A minibinder for a DUF6129 domain-containing protein

A tryptophan in a loop marks one edge of the binding site on this target, a DUF6129 domain-containing protein from Alphaproteobacteria. All structures and binding outcomes described here are computed predictions, not measurements.

Target sequence: MSDAAAFDLHRVDTPLIDDPLIDAVMARITADGVGEGAVMGLRKAWPDIHFTYCLDDDIWALEPYREARGFNIYLVTGRYHCLSFTGDIGDATGLVIASLDDGGGA

Starting binder, 74 residues: SEELDEELERLIREAVESYKEELRERYEKAKSEEEIEEEKRQMILLARLALEELFEEYPEAYEIFLRILREIFG

Computed backbone of the complex, before any changes:
């Protein structure tokens, strides 16, 4: 509350998404499996972060921010009117979990 | 409800229109039909990702989204 305001500089220096958070996200996906179910769990664990799911084949001409067995991670910035991919983690407001094994989806 | 459907439609239409406008700007930079189609596909993807949580909460919103995509992106 008011005492927490004494650490405003620390909170300003703590981005919404950082590499340790992405490490934790990736570990959880690896443990739970790639899919919409895992993404729902991620949203509950980190409710301030925009988590989305798609096939990696749906993404055009971008290098992933992180590569893993069975999925890639991309960064996005913006709000629903202006969502866009970003290469800068400092700007990121969300993650795209992109499946490499679509498994037929159906 | 009809009131909810109208609000979902307005919100979704506003979002989709913003991605169409972004596509128009990228169209001026594209040099080939393949690049234009890929940019269009990317804008549609981004629109879907931006609204994914809305679709989770209101499944009927996805059908509205598909209809609006057809209207705006043709």
């Amino acid at each position: 509350m008011s005492d927490a305001a004494a650490f405003d500089l620390h909170r300003v220096d703590t981005p919404l998404i950082d590499d340790p958070l992405i490490d934790a996200v990736m570990a959880r996906i690896t443990a739970d499996g790639v899919g919409e179910g895992a993404v729902m769990g991620l949203r509950k664990a980190w409710p301030d972060i925009h988590f989305t799911y798609c096939l990696d084949d749906d993404i055009w001409a971008l290098e992933p921010y992180r590569e893993a067995r069975g999925f890639n991670i991309y960064l996005v910035t913006g709000r629903y009117h202006c969502l866009s991919f970003t290469g800068d983690i400092g700007d990121a407001t969300g993650l795209v979990i992109a499946s490499l094994d679509d498994g037929g989806g159906a | 409800s009809e009131e909810l459907d109208e609000e979902l439609e307005r919100l979704i239409r506003e979002a989709v229109e913003s991605y169409k406008e972004e596509l128009r700007e990228r169209y001026e930079k594209a040099k080939s039909e393949e690049e234009i189609e890929e940019e269009k596909r990317q804008m549609i993807l981004l629109a879907r990702l931006a609204l994914e949580e809305l679709f989770e909460e209101y499944p009927e919103a996805y059908e509205i989204f598909l209809r609006i995509l057809r209207e705006i992106f043709g």

The binder's second helix initially runs from that tryptophan, target Trp60, across strand residues Phe85, Leu83 and Thr52 to target Arg43. Its first helix meets the target near His81. Every change is made in the binder, on the running best, which is initially the starting design.

Step 1. When p.Glu14Ser, p.Ser18Tyr, p.Leu49Phe and p.Leu51Ile are applied, binding is expected to weaken sharply. No reliable pose emerges. Binder Ser18 had hydrogen-bonded to the backbone of target His81, and binder Leu49 had rested on target Thr52 and Val96. Aromatic rings may crowd these places, but no change is tested separately, and the set is discarded.

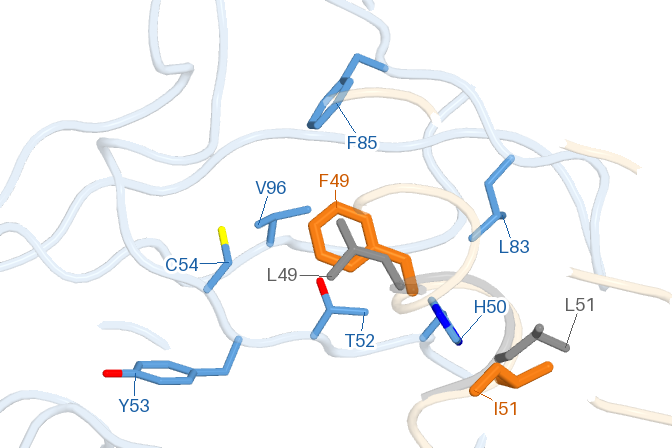
Binder changes p.Leu49Phe and p.Leu51Ile near target Thr52 and Val96, with old side chains gray, new ones orange and target residues blue. The close-ups each come from a single predicted structure, whose polar contacts are dashed; the text counts only contacts that most of the models share.

Step 2. The change p.Glu53Met is predicted to make the design a much looser binder than the running best. On the second helix, binder Glu53 forms a salt bridge with target Arg43, whereas the variant cannot be placed with confidence. Methionine offers neither charge nor strong hydrogen bonding, so it is probably a poor neighbour for arginine. Glutamate stays.

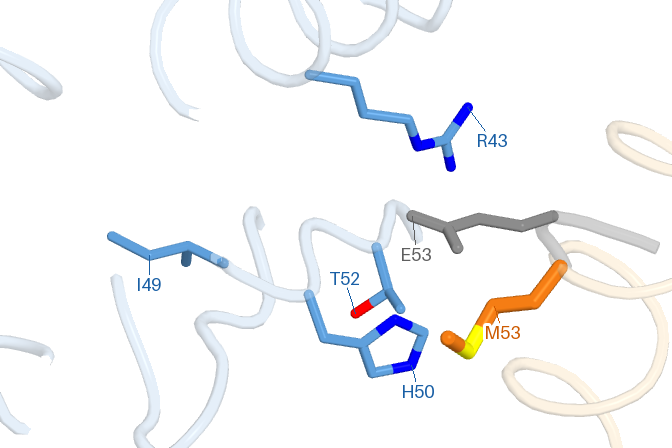
The p.Glu53Met variant laid onto the earlier design's pose, beside target Arg43, His50 and Thr52.

Step 3. The p.Glu52Gln variant is predicted to show stronger binding than the running best. Binder Gln52 replaces a salt bridge to target Arg43 with a hydrogen bond, keeps its contacts with target Thr52 and the Tyr53 backbone, and now also packs against Tyr53. A neutral amide may sit more comfortably than a carboxylate against this strand. Although binder Glu53 also loses its bridge to target Arg43, the change is carried forward.

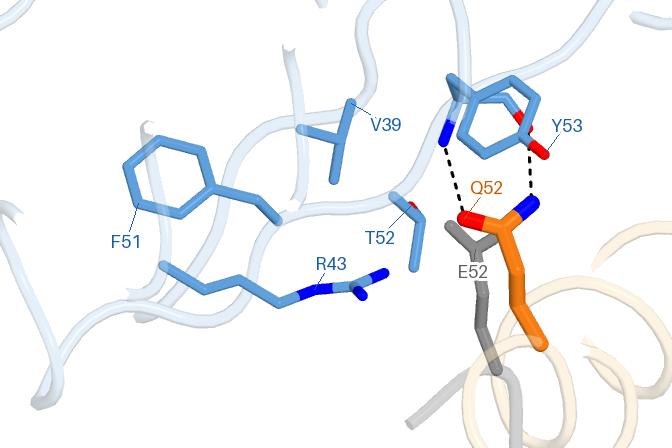
Binder change p.Glu52Gln with target Arg43, Thr52 and Tyr53.

Step 4. Judged against the running best, p.Leu11Glu, p.Tyr19His and p.Ala50Tyr together confer essentially no change in predicted binding. Binder Tyr50 hydrogen-bonds to target His81 and covers Cys82 and Leu83, while binder His19 retains the bond to the target Leu83 backbone. However, binder positions 11 and 19 lose their hydrogen bonds to target Tyr80. Gains and losses may cancel, and the set is not adopted.

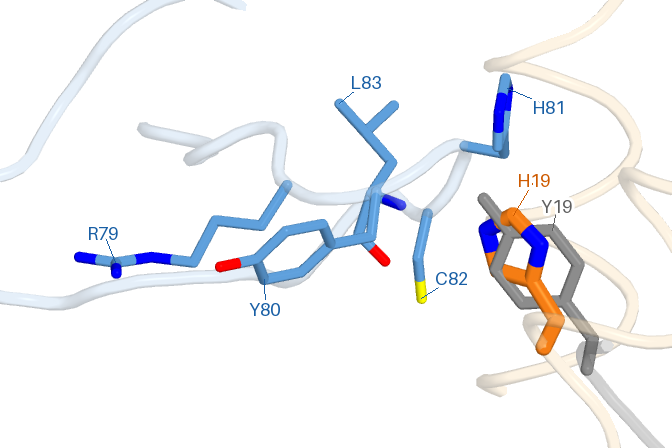
Binder change p.Tyr19His beside the target stretch from Arg79 to Leu83.

Step 5. When p.Ala50Tyr is applied alone, contact with the target is expected to weaken. Binder Ala50 touches target Tyr80 and Leu83, but the tyrosine reaches only Leu83. Binder Ser18 and Tyr19 also lose their hydrogen bonds to the backbone of the target's Tyr80–His81 loop. Comparison with step 4 suggests that the large ring fits poorly while binder position 19 is also tyrosine. The change is set aside.

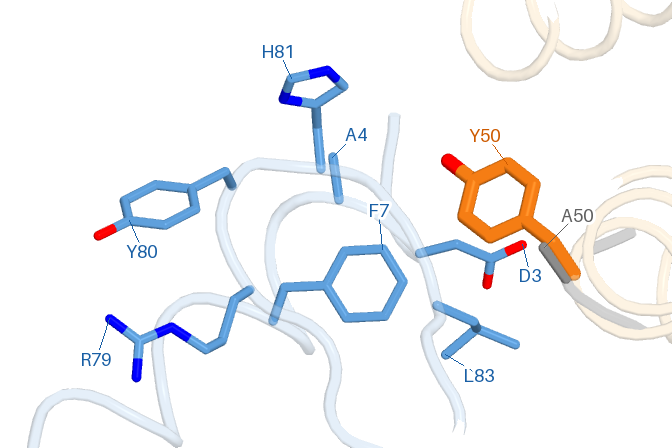
Binder change p.Ala50Tyr with target Tyr80, His81 and Leu83.

Step 6. Combining p.Tyr19Thr, p.Ala50Met and p.Glu53Leu is predicted to give a far looser binder. The pose becomes uncertain. Threonine is probably too short to reproduce binder Tyr19's bonds to the target backbone, and leucine cannot form the salt bridge that binder Glu53 now makes with target Arg79. Either could contribute, and none of the changes is kept.

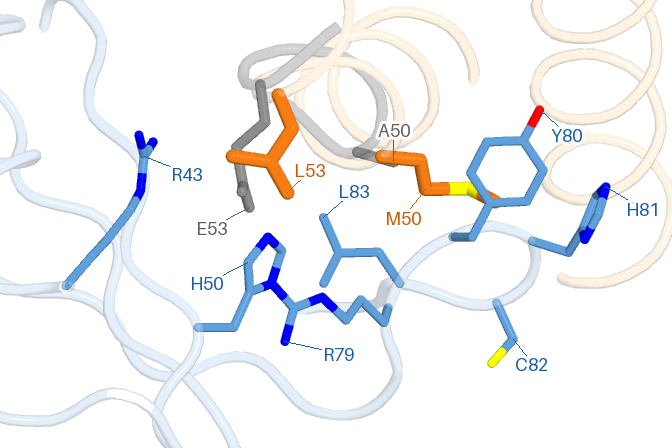
Binder changes p.Ala50Met and p.Glu53Leu laid onto the earlier design's pose, near target Arg43, Arg79, Tyr80 and Leu83.

Step 7. The variant with p.Leu11Arg, p.Leu46Met, p.Leu51Ile and p.Glu53Asn is expected to bind much more weakly than the running best. Binder Met46 preserves leucine's packing on target Leu83, Ser84 and Phe85. Binder positions 11 and 51, however, let go of target Tyr80, and the short Asn53 only grazes target Arg43 and makes no bridge to Arg79. These combined losses may explain the drop, and the variant is discarded.

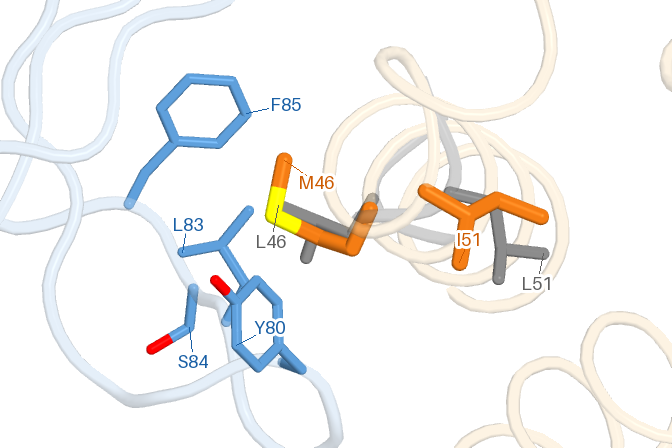
Binder changes p.Leu46Met and p.Leu51Ile with target Tyr80, Leu83, Ser84 and Phe85.

Step 8. Judged against the running best, p.Glu38Gly leaves predicted binding about the same. Binder Glu38, early in the second helix, leans on target Trp60, which glycine scarcely reaches. This peripheral contact seems to contribute little. The running best is unchanged.

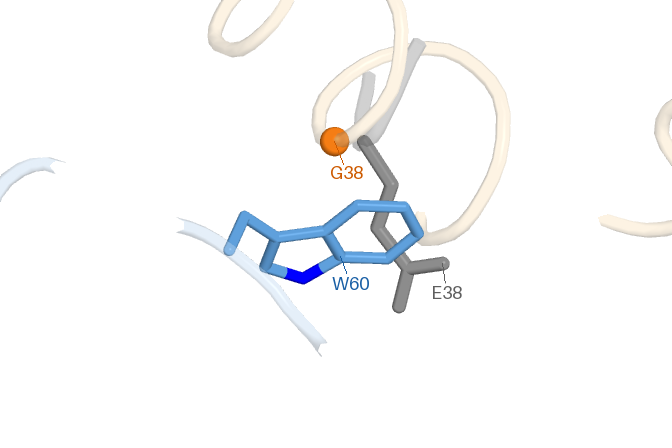
Binder change p.Glu38Gly beside target Trp60.

Step 9. When p.Ala50Asn, p.Gln52Lys and p.Glu56Gln are applied, computed binding weakens greatly. No dependable pose is found. Binder Gln52 and Glu56 had both engaged target Arg43, by a hydrogen bond and a salt bridge respectively. Adding a positive charge while removing a negative one plausibly repels that arginine, although the changes are not separated. All are dropped.

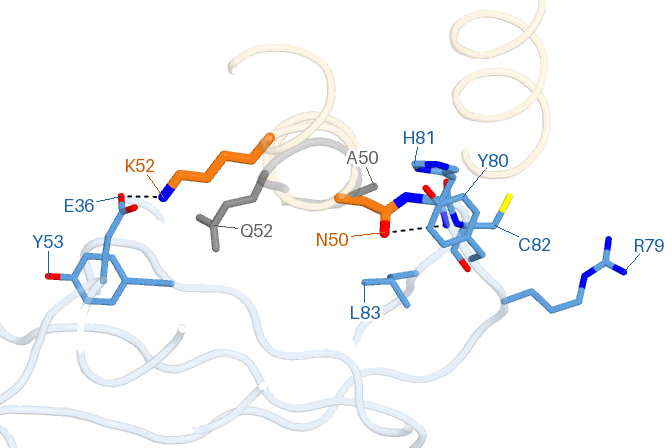
Binder changes p.Gln52Lys and p.Ala50Asn with target Glu36, Tyr53, Tyr80 and Leu83.

Step 10. The change p.Glu53Gln is expected to make the binder neither tighter nor looser. Binder Gln53 still lies against target Arg43 but gives up the salt bridge to Arg79. In this background the charge appears dispensable, and the result with methionine suggests that a polar tip on a chain of this length is what matters. Glutamate is retained.

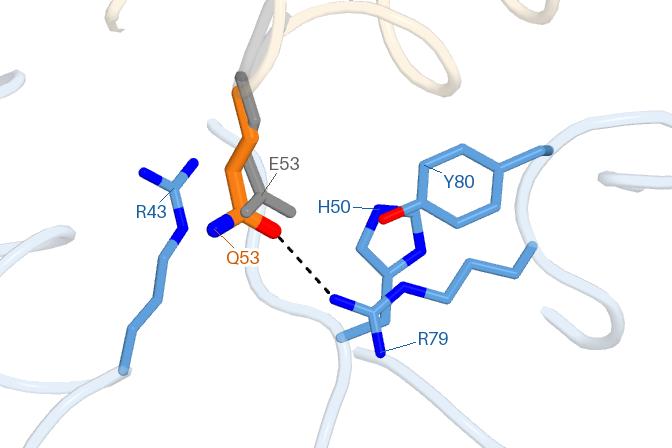
Binder change p.Glu53Gln with target Arg43, His50 and Arg79.

Step 11. The variant with p.Leu11Trp, p.Ala15Gln and p.Ala50Ile is predicted to show far weaker binding than the running best. Its placement is unresolved. All three original binder residues contact target Tyr80, and every replacement is larger, so crowding around that loop is a possible cause. The set is rejected.

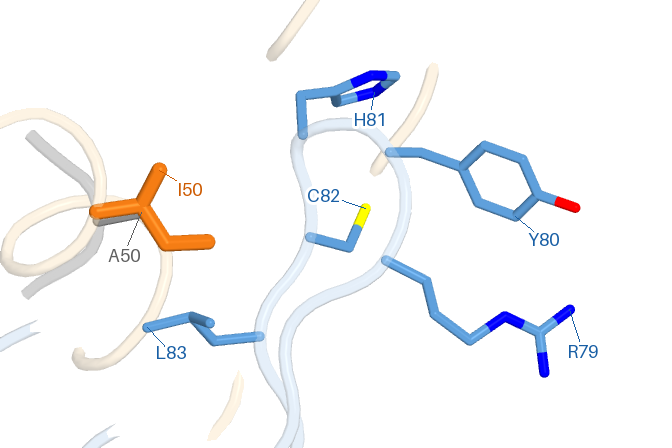
Binder change p.Ala50Ile beside target Tyr80, His81 and Leu83.

Step 12. Judged against the running best, p.Ala15Val, p.Tyr19His and p.Ala50Tyr confer improved predicted binding. Contacts move from target Tyr80 toward His81 and Cys82. Binder Val15 touches target His81, binder His19 hydrogen-bonds to the backbone of target His81 and Leu83, and binder Tyr50 bonds to His81 while covering Cys82 and Leu83. The smaller histidine may make room for the tyrosine. Step 4 had the same pair without a gain, so adding Val15, keeping Leu11, or both seem to matter in the binder. All three changes are carried forward.

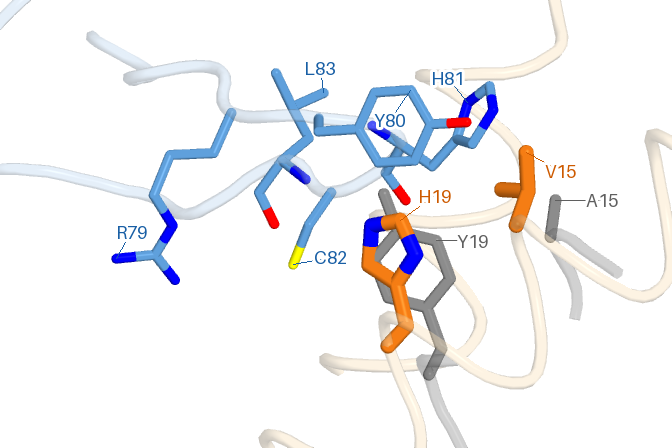
Binder changes p.Tyr19His and p.Ala15Val with target His81, Cys82 and Leu83.

Step 13. When p.Arg10Glu, p.Glu14Leu, p.Tyr27Glu and p.Glu38Gly are applied, contact with the target is expected to strengthen. Binder Leu14 stays against target His81, offering a nonpolar surface to the ring but losing glutamate's hydrogen bond to target Tyr80. Binder positions 10 and 27 have no lasting target contact before or after, and Gly38 only brushes target Trp60. The contacts do not clearly explain the gain. All four changes enter the running best.

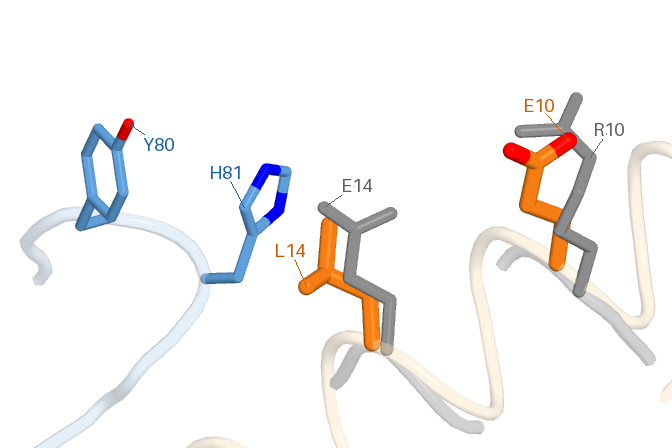
Binder changes p.Glu14Leu and p.Arg10Glu with target Tyr80 and His81.

Step 14. Together, p.Leu14Gln, p.Gln42Leu, p.Leu46Tyr and p.Glu53Met are predicted to make a much looser binder. Binder Gln14 and Tyr46 add hydrogen bonds to target His81 and the Phe85 backbone, respectively, but binder Leu42 largely loses glutamine's packing on target Phe85. Binder Met53, unfavorable alone in step 2, again lies against target Arg43 and may share responsibility. The set is discarded.

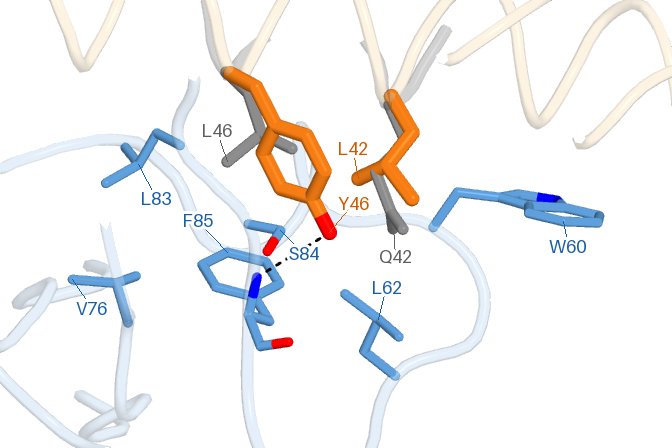
Binder changes p.Leu46Tyr and p.Gln42Leu with target Leu62, Leu83, Ser84 and Phe85.

Step 15. The variant with p.Val15Asn, p.Glu34Tyr, p.Leu45Arg and p.Gln52Thr is expected to bind far more weakly than the running best. It has no trustworthy pose. Binder Leu45 had filled a largely nonpolar patch formed by target Cys54, Asp58, Ile59 and Phe85, where arginine's charge could be costly to bury. Threonine is also probably too short to replace binder Gln52's bonds. Neither explanation is tested alone, and nothing is kept.

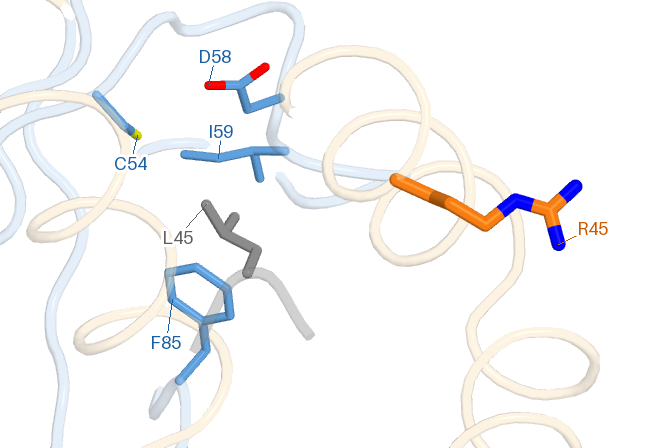
Binder change p.Leu45Arg laid onto the earlier design's pose, with target Cys54, Asp58, Ile59 and Phe85.

Step 16. Judged against the running best, p.Leu14Phe, p.Arg41Tyr, p.Gln42Phe and p.Leu46Tyr confer greatly diminished predicted binding. Binder Tyr41 and Phe42 reach target Trp60, and binder Tyr46 bonds to the target Phe85 backbone. Meanwhile, binder Phe14 leaves target His81, and binder Leu45, Leu49 and Tyr50 lose target Ile59, Cys54 and Cys82, respectively. The added rings may prop the helix away from its central contacts. The variant is dropped.

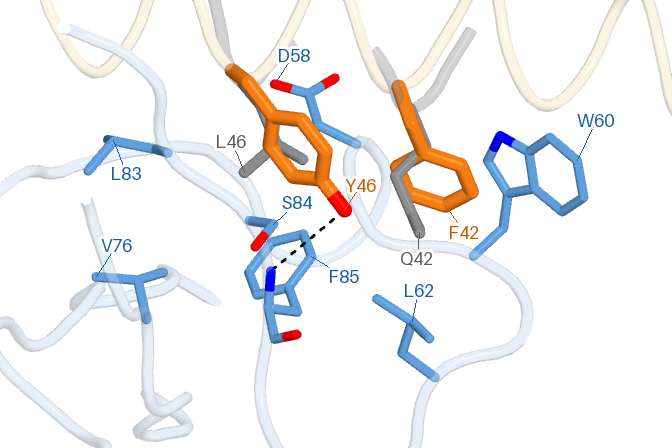
Binder changes p.Leu46Tyr and p.Gln42Phe with target Trp60, Leu62, Leu83 and Phe85.

Step 17. When p.Glu39Tyr, p.Leu45Phe, p.Leu49Ile and p.Glu56Arg are applied, modelled binding weakens sharply. Binder Phe45 keeps leucine's partners, but binder Ile49 abandons target Thr52, Cys54 and Val96 for Leu83. Binder Arg56 forfeits the salt bridge to target Arg43, and binder Gln52 loses its hydrogen bond to that residue. Relieving the like-charge pairing of binder Glu56 with target Glu36 apparently does not compensate. The running best stands.

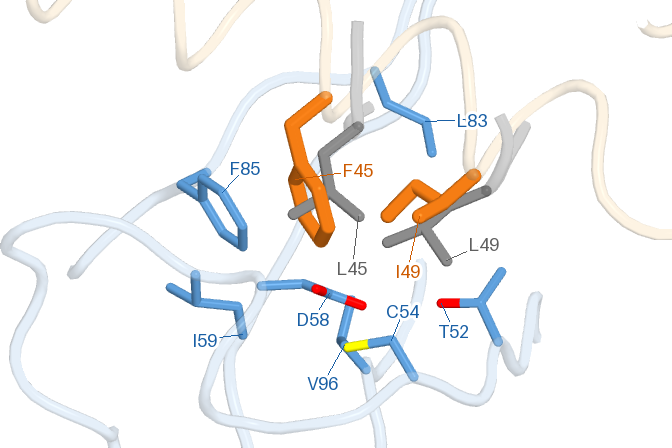
Binder changes p.Leu45Phe and p.Leu49Ile with target Thr52, Cys54, Ile59, Phe85 and Val96.

Step 18. The combination p.Leu14Ile, p.Glu35Asp and p.Leu49Phe is expected to yield a looser binder. Binder Ile14 and Phe49 keep their predecessors' partners, while the shorter Asp35 no longer reaches target Trp60. Binder Tyr50 also loses target Cys82, and binder Glu56 its packing on target Glu36. The larger ring at position 49 may shift the helix, though the contacts do not establish a cause. The set is not adopted.

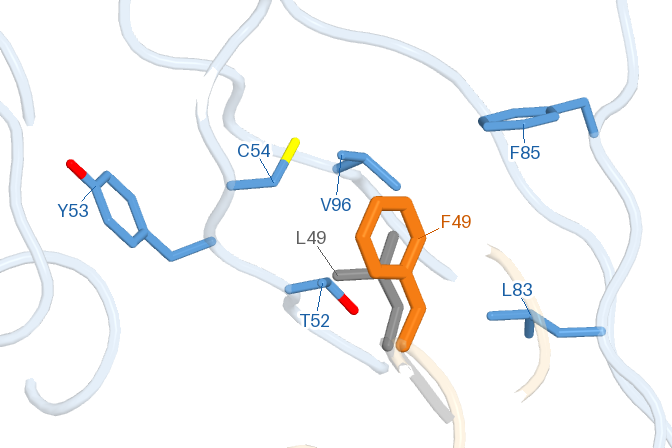
Binder change p.Leu49Phe with target Thr52, Cys54 and Val96.

Step 19. The variant with p.Ser18Phe, p.Glu22Arg, p.Leu49Met and p.Gln52Thr is predicted to show much weaker binding than the running best. Binder Phe18 remains on target His81, binder Arg22 settles against target Cys82, and binder Met49 trades target Cys54 for Leu83, Phe85 and a backbone hydrogen bond to His50. Binder Thr52, however, loses glutamine's hydrogen bonds to target Arg43 and the Tyr53 backbone. That loss is a plausible cause, and the variant is discarded.

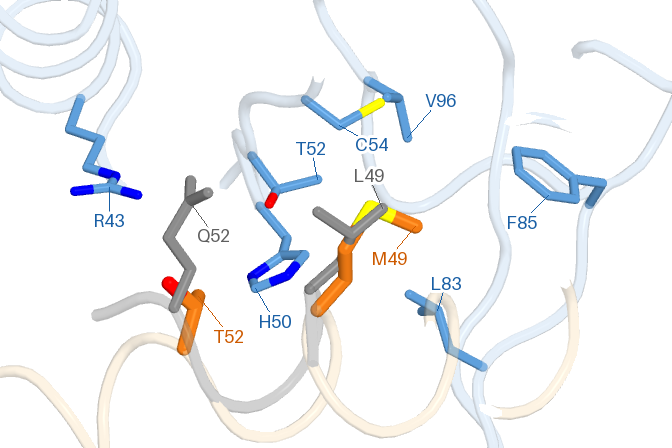
Binder changes p.Leu49Met and p.Gln52Thr with target Arg43, His50, Thr52 and Phe85.

The best design overall comes from step 13 and includes the changes from steps 3 and 12. It has a confidently modelled interface and is predicted to bind far better than the starting design.

Final binder: SEELDEELEELIRLVVESHKEELREREEKAKSEEEIEGEKRQMILLARLYLQELFEEYPEAYEIFLRILREIFG

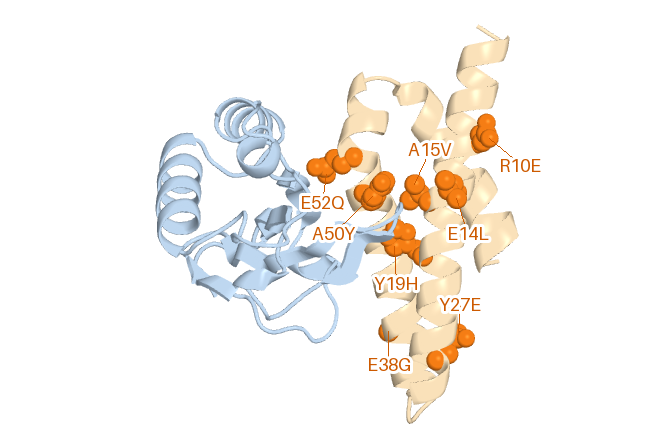
The final complex, with the target pale blue, the binder pale orange and side chains that differ from the start as orange spheres.

The predictions favor a nonpolar centre, with binder leucines at 45, 46 and 49 covering target Cys54, Ile59, Leu83, Phe85 and Val96, and binder Gln42 beside target Phe85. Every variant that replaces one of these leucines fares worse, although always alongside other changes.

Near target Arg43, the predictions favor long polar side chains on the binder: glutamine at 52, which also bonds to the target Tyr53 backbone, glutamate or glutamine at 53, and glutamate at 56. At target His81 to Leu83, they favor binder His19 and Tyr50 together, with Leu14 and Val15 nearby. Contact between binder position 38 and target Trp60 appears optional.

The predictions argue against methionine at binder position 53 and against Tyr50 beside Tyr19. Less directly, they disfavor positive charges facing target Arg43, a short side chain at binder position 52, and extra aromatic bulk in the centre, even where it adds a hydrogen bond.